The target is the phosphohistidine phosphatase SixA from Neptuniibacter.

Target sequence: MKIFVMRHGEAEFHASSDKSRQLTVRGRLQVETKAKSILCLLSEVDIILHSSYTRAKQTAEIMADTLKLKDVEELEHWTPDSDPRNAISSLEGVVDRTPLIVTHMPLISYVEALLCDGNMVSPAGFNCAEIVQIEAEWPAIGLGFNAIRF

Starting binder sequence: SRTLEGALERMLEKAKERQKGEPTGKEVQRNYNFLKLIKDKENPKYKEHKKITDELEKKYLKSENFKREN

Here is the predicted structure of the unmutated complex.
């Protein structure tokens, strides 16, 4: 299967809570530009999943609009403070799909490292709106390969 | 629908193909990580995959890839 994991676009610094922080105007443009620039690569995506955080939901909505996808769902275990092992296990529910998951630093870096390296020794940072494509025969620790950043 | 048994079959086929080349440390480790998911150690496909992976590991330890990585 192919798995796409995305960090949300740039978010406002001030809000009533961290969870409610919205994308900036620049953040919305980052997401839209990213989706258009790699539209052909994202053509296989058939579901968009996002954390409960506003900035992840807004990013997922822009991705869905740009990809002309209607299947957009909120997923547990993909918040900034989630255990990356639980995040990976949640992918078993979508093994028949080609998901794009919108999530956060530091979780996204740990998920990539656990999937591809089987450990969290050297997690690589993500810029806002950055996407990784990972291949795996099964979505489990150490089974990821051919990771490509966009 | 994708199943763990289907993944075992695909991983076994890929492992057989890799026997023709020089494996990397990451490829060998990925095969061992997959075998850990299989609960039924008496499954003939598990046993075949385990045997091939052990052979790939021996080949890796003698390879130029091992010398570069270690």
């Amino acid at each position: 299967m192919k798995i796409f994991v995305m960090r949300h676009g740039e978010a406002e610094f001030h809000a009533s809570s961290d969870k409610s922080r919205q994308l900036t105007v620049r953040g919305r443009l980052q997401v839209e530009t990213k989706a258009k620039s790699i539209l052909c690569l994202l053509s296989e995506v058939d579901i968009i999943l996002h954390s409960s955080y506003t900035r992840a939901k807004q990013t997922a909505e822009i991705m869905a609009d740009t990809l002309k996808l209607k299947d957009v769902e909120e997923l547990e275990h993909w918040t900034p403070d989630s255990d990356p092992r639980n995040a990976i296990s949640s992918l078993e529910g979508v093994v028949d799909r080609t998901p794009l998951i919108v999530t956060h630093m530091p979780l996204i870096s740990y998920v990539e490292a656990l999937l591809c390296d089987g450990n969290m020794v050297s997690p690589a940072g993500f810029n806002c709106a950055e996407i990784v494509q990972i291949e795996a025969e099964w979505p489990a620790i150490g089974l990821g390969f051919n990771a490509i950043r966009f | 629908s994708r199943t763990l048994e289907g993944a075992l079959e695909r991983m076994l086929e890929k492992a057989k193909e890799r026997q023709k080349g020089e494996p990397t440390g990451k490829e060998v480790q990925r095969n061992y990580n997959f075998l850990k998911l299989i609960k039924d150690k008496e499954n003939p496909k598990y046993k075949e995959h385990k045997k091939i992976t052990d052979e790939l590991e021996k080949k890796y330890l003698k390879s130029e890839n091992f010398k570069r990585e270690n």

All structures and binding effects described here are computed predictions, not laboratory measurements.

## Candidate 1

Changing the binder's R to Q at position 18 and K to A at position 58 is predicted to improve binding. Neither site, in helices 1 and 3 respectively, touches the target steadily before or after. Binder A7 and K14 gain packing against target W138 and E137, so the effect may be indirect. This becomes the working design.

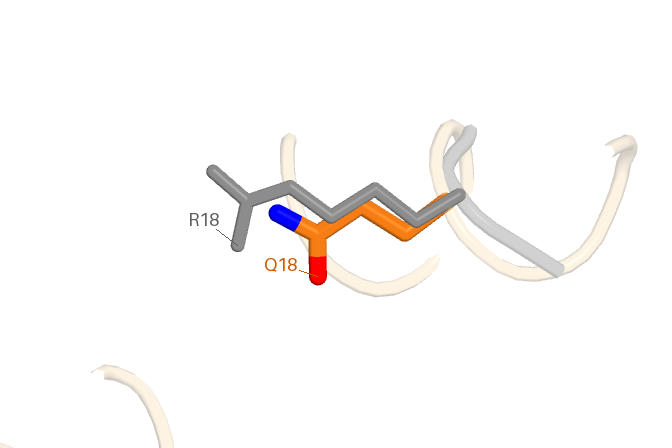
R to Q at position 18, old side chain gray and new orange, with no target residue (blue in other close-ups) near enough to draw. The close-ups each come from a single predicted structure, whose polar contacts are dashed; the text counts only contacts that most of the models share.

## Candidate 2

L to T at position 4 with R to L at position 30 is predicted to impair binding severely. In the working design, L4 on helix 1 rests against target W138, and R30 on helix 2 lies across target L143 and F145. The variant cannot be placed reliably, and either substitution could be responsible.

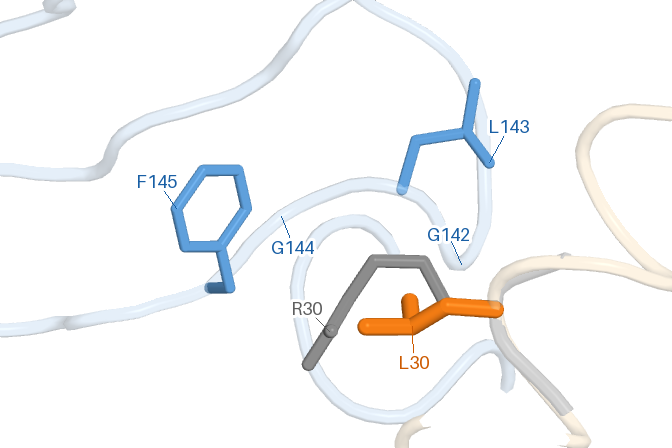
R to L at position 30, overlaid on the working design's pose beside target L143 and F145.

## Candidate 3

R to M at position 2 and A to Y at position 7 are together predicted to impair binding greatly. The binder's loop residue R2 normally touches target M1 and V95 and hydrogen-bonds to V95 and D96. No dependable pose emerges, but methionine lacks arginine's hydrogen-bond donors, and tyrosine may crowd target W138 where alanine fits.

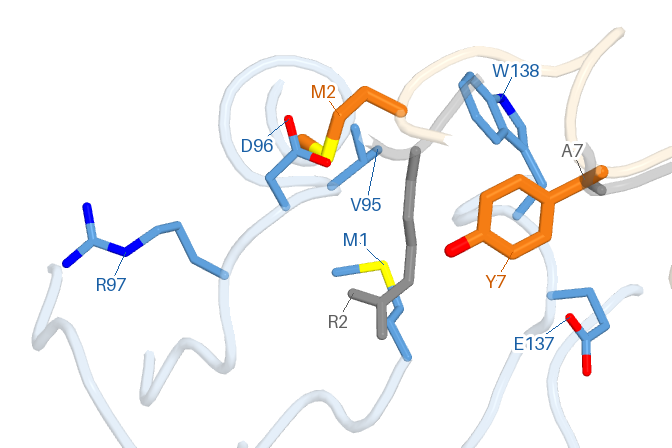
R to M at position 2 and A to Y at position 7, overlaid on the earlier pose near target V95, D96 and W138.

## Candidate 4

On its own, A to L at position 7 is predicted to impair binding sharply. Leucine reaches target E137 as well as W138, but binder R10 loses its packing on E137 and binder L37 on W138. The extra bulk probably wedges these neighbours away.

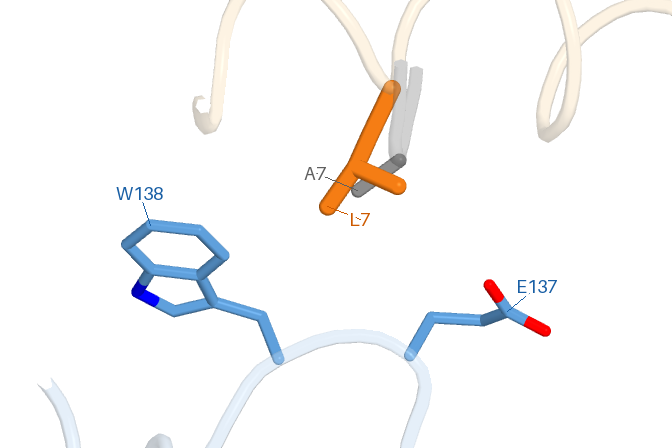
A to L at position 7, beside target E137 and W138.

## Candidate 5

Pairing R to F at position 2 with R to Y at position 30 is predicted to impair binding heavily. Binder F2 touches target V95 and D96 without the former hydrogen bonds. Binder Y30 adds a hydrogen bond to the backbone of target L143, but binder N33 loses its bond to target G142, and helix 1 sheds packing. The losses apparently outweigh the gain.

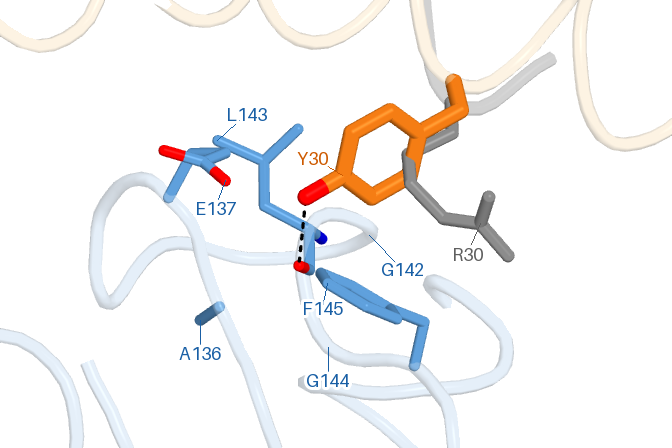
R to Y at position 30, near target G142, L143 and F145.

## Candidate 6

R to K at position 2, combined with F to D at position 34, is predicted to impair binding severely. Binder F34, on helix 2, ordinarily leans on target L143. A carboxylate should suit that greasy partner poorly, though with paired substitutions and no trustworthy pose this remains an inference.

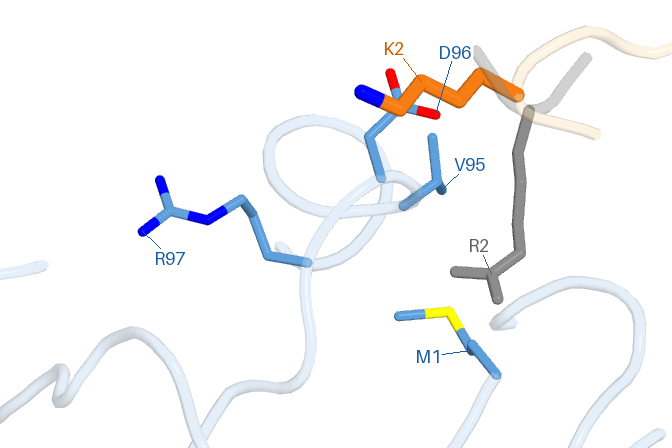
R to K at position 2, superimposed on the earlier pose near target M1, V95 and D96.

## Candidate 7

Here R to K at position 2 accompanies M to E at position 11, and the pair is predicted to impair binding strongly. Lysine loses the contact with target M1 and the hydrogen bond to target V95. On helix 1, glutamate replaces a neutral side chain against target E137, making charge repulsion a likely contributor.

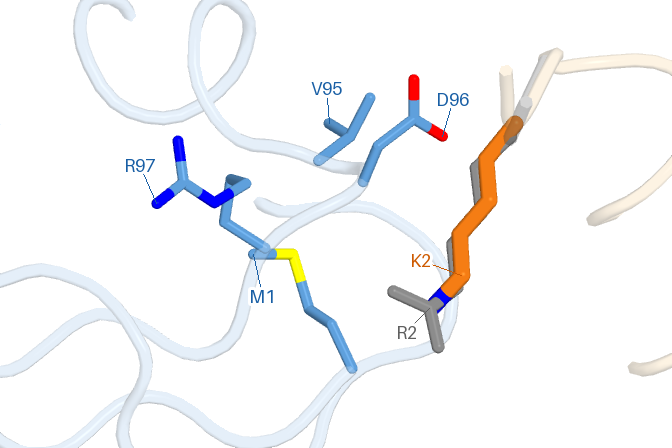
R to K at position 2, with target M1, V95 and D96.

## Candidate 8

A lone substitution, T to I at position 3, is predicted to impair binding greatly. This binder loop residue only grazes target W138, yet the variant has no reliable placement. The contacts do not explain it; perhaps the threonine hydroxyl caps the start of helix 1.

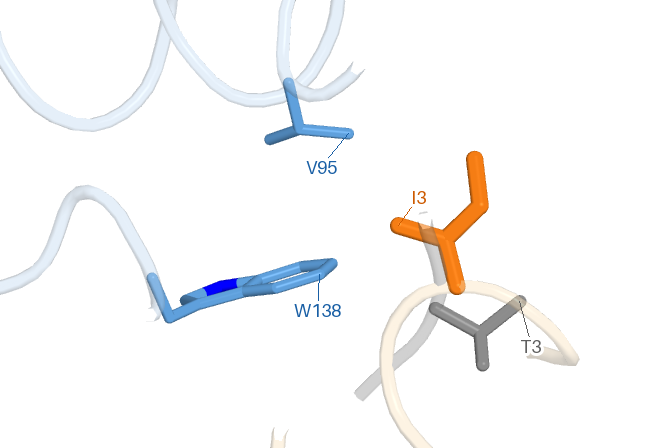
T to I at position 3, near target V95 and W138.

## Candidate 9

L to K at position 4 plus K to L at position 14 is predicted to impair binding. Binder K4 still touches target W138, and L14 on helix 1 still touches target E137, but the salt bridge there is gone. A bridge gained between binder K26 and target D117 seems insufficient compensation.

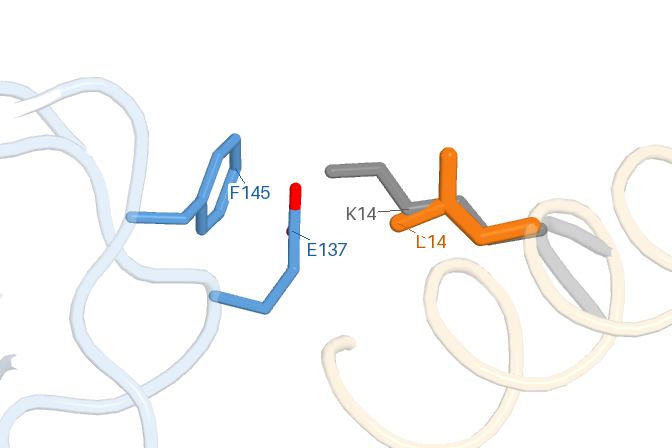
K to L at position 14, with target E137 and F145.

## Candidate 10

Substituting S to R at position 1 and R to L at position 30 is predicted to impair binding sharply. Binder R1 packs against target D96, which serine only brushes. Binder L30 keeps target L143 but loses F145, suggesting that arginine's reach matters.

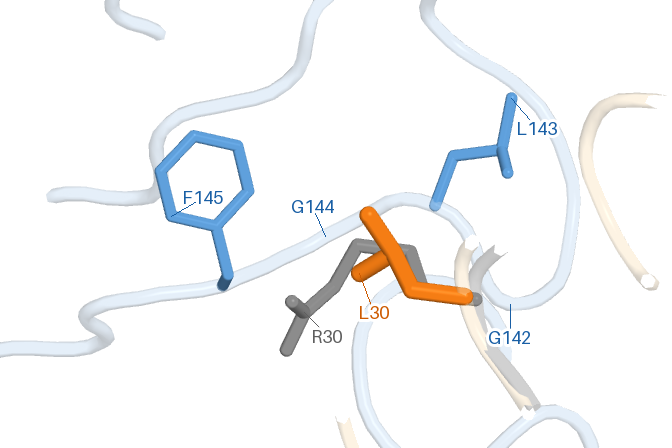
R to L at position 30, beside target L143 and F145.

## Candidate 11

Together, T to Y at position 3 and A to G at position 7 are predicted to impair binding severely. The complex is too uncertain to read. Glycine removes the methyl group facing target W138 and may loosen helix 1, while tyrosine could disturb the preceding loop.

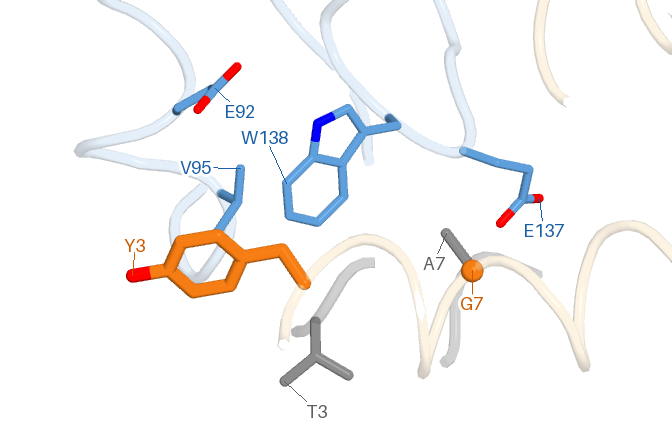
T to Y at position 3 and A to G at position 7, overlaid on the earlier pose near target V95, E137 and W138.

## Candidate 12

F to M at position 34 is predicted to improve binding. Methionine keeps the contact with target L143, and its flexibility may let the helices settle differently. Binder M11 now reaches L143 too, while binder A7 touches target E137 and binder R10 hydrogen-bonds to that residue's backbone. Binder K14 and L37 give up packing on target E137 and W138, respectively. M34 joins the working design.

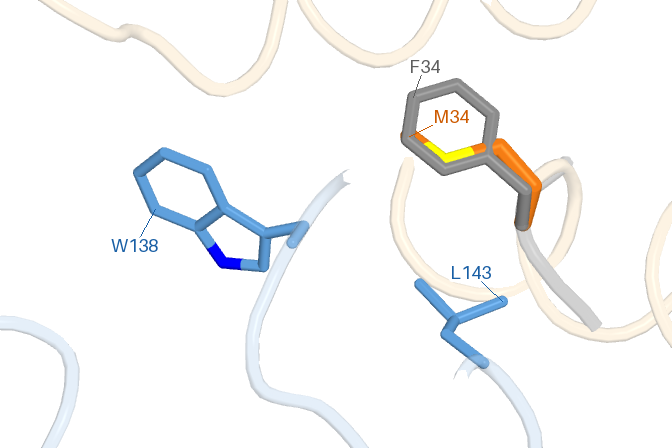
F to M at position 34, beside target W138 and L143.

## Candidate 13

By itself, R to K at position 2 is predicted to leave binding essentially unchanged. Lysine keeps the packing on target V95 and the main-chain hydrogen bond to target D96, so arginine's other contacts look dispensable. That points toward binder D34 and E11 as the trouble in candidates 6 and 7, although the background differs. The working design retains R2.

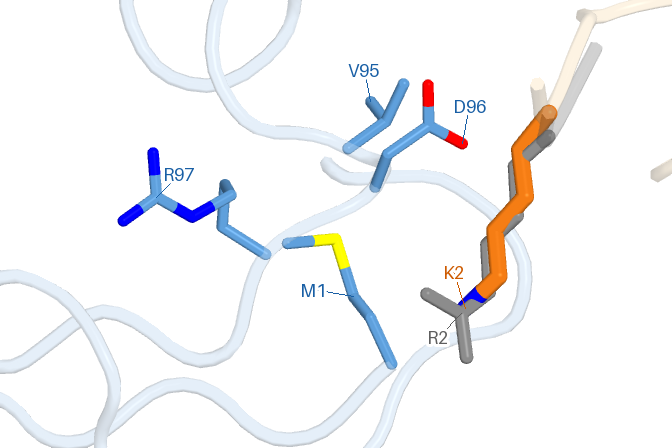
R to K at position 2, near target M1, V95 and D96.

## Candidate 14

The combination of R to K at position 30 and L to D at position 37 is predicted to impair binding greatly. No credible pose remains. Aspartate puts charge where helix 2 meets target A140, and lysine may cover target L143 and F145 less well than arginine.

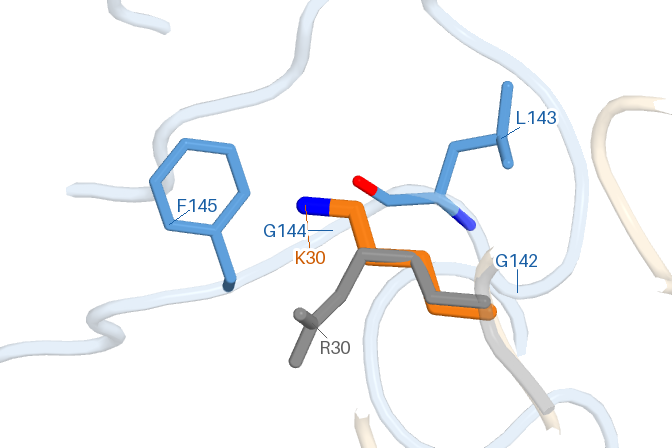
R to K at position 30, superimposed on the earlier pose beside target L143 and F145.

## Candidate 15

E to D at position 42 with H to F at position 49 is predicted to improve binding. These binder sites, in a loop and helix 3 respectively, make no persistent target contact in either form. Binder M11 loses its packing on target L143, so the contacts offer no explanation for the gain. Both substitutions enter the working design.

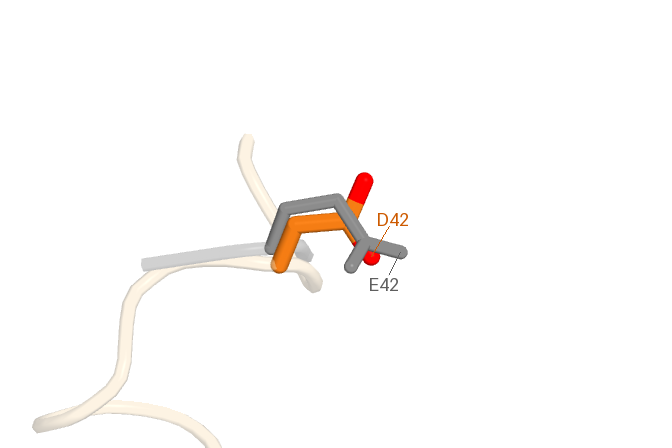
E to D at position 42, with no target residue close enough to show.

## Candidate 16

Changing T to G at position 3 and M to R at position 34 is predicted to impair binding severely. The binder's placement becomes uncertain. Glycine may slacken the loop near target W138, while arginine brings charge to the hydrophobic contact with target L143.

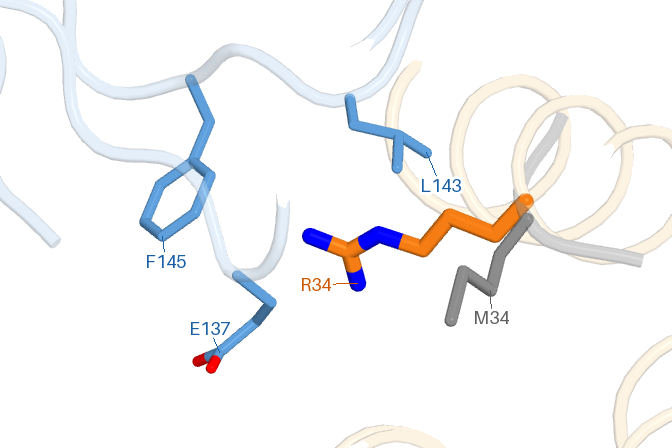
M to R at position 34, overlaid on the earlier pose near target E137, L143 and F145.

## Candidate 17

L to Y at position 4 and A to G at position 7 are jointly predicted to impair binding heavily. Both original residues rest on target W138. Enlarging one and trimming the other plausibly spoils that fit, though there is no reliable pose to inspect.

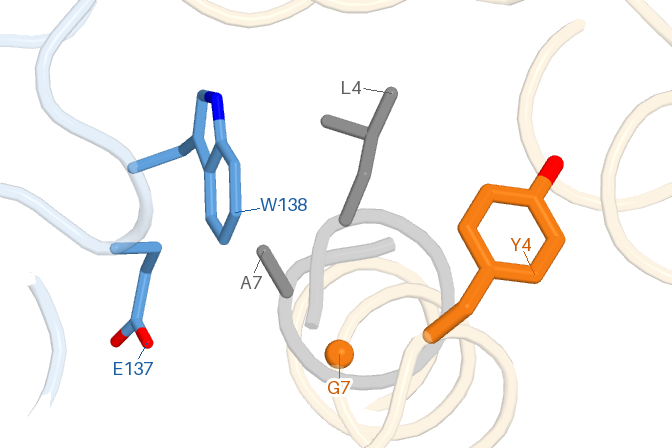
L to Y at position 4 and A to G at position 7, overlaid on the earlier pose beside target E137 and W138.

## Candidate 18

R to K at position 2 alongside N to F at position 33 is predicted to make little difference to binding. Lysine behaves as in candidate 13. On helix 2, phenylalanine loses asparagine's hydrogen bond to target G142 but extends the packing to target G118 and I141. Binder K26 and Q29 gain polar contacts with target D117, while binder L37 leaves target A140. These changes may cancel, and the working design stays as it is.

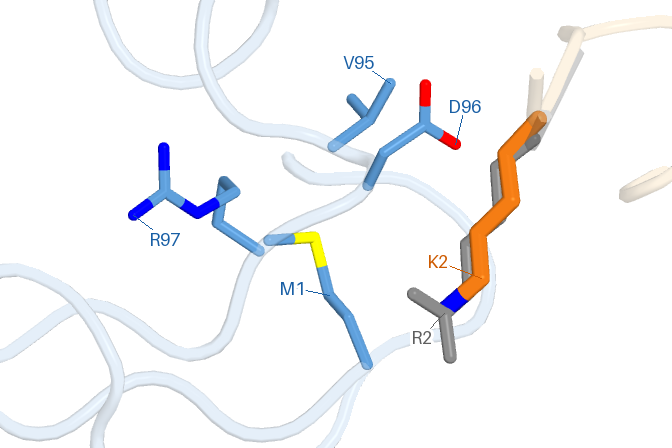
R to K at position 2, beside target M1, V95 and D96.

## The resulting design

Candidate 15 is the best overall, carrying Q18, M34, D42, F49 and A58. Together these substitutions are predicted to improve binding greatly over the start, with a confidently modelled interface.

Final binder sequence: SRTLEGALERMLEKAKEQQKGEPTGKEVQRNYNMLKLIKDKDNPKYKEFKKITDELEAKYLKSENFKREN

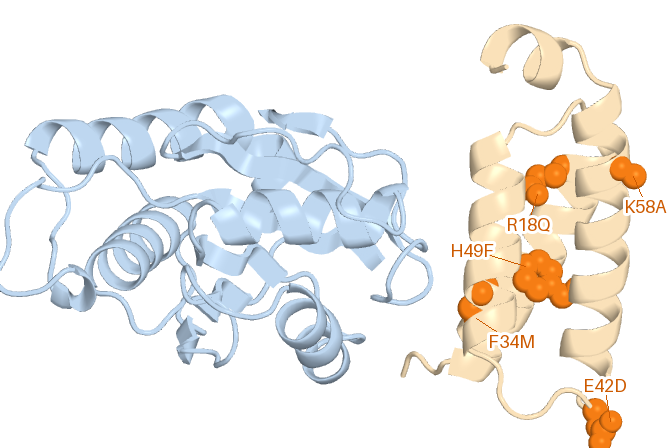
The final complex, target pale blue and binder pale orange, with side chains that differ from the start as orange spheres.

## What this target wants

The predictions favor a close fit of binder helix 1 against target E137 and W138: leucine at position 4 and a small alanine at 7 for the tryptophan, with positive R10 and K14 and neutral M11 around the glutamate. In the binder's preceding loop, arginine or lysine serves at position 2 against target V95 and D96, and threonine is preferred at 3.

On binder helix 2, they favor a long arginine at 30 across target L143 and F145, methionine over phenylalanine at 34 against L143, and leucine at 37 against target A140. Position 33 appears to accept either hydrogen bonding or aromatic packing near target G142.

They argue against bulk at binder position 7 and, on the less direct evidence of paired substitutions, against glycine at 3 or 7, acid at 11 or 37, charge at 34, and losing the salt bridge at 14. Apart from M34, the predicted gains come from positions outside the interface, so the supporting scaffold deserves attention too.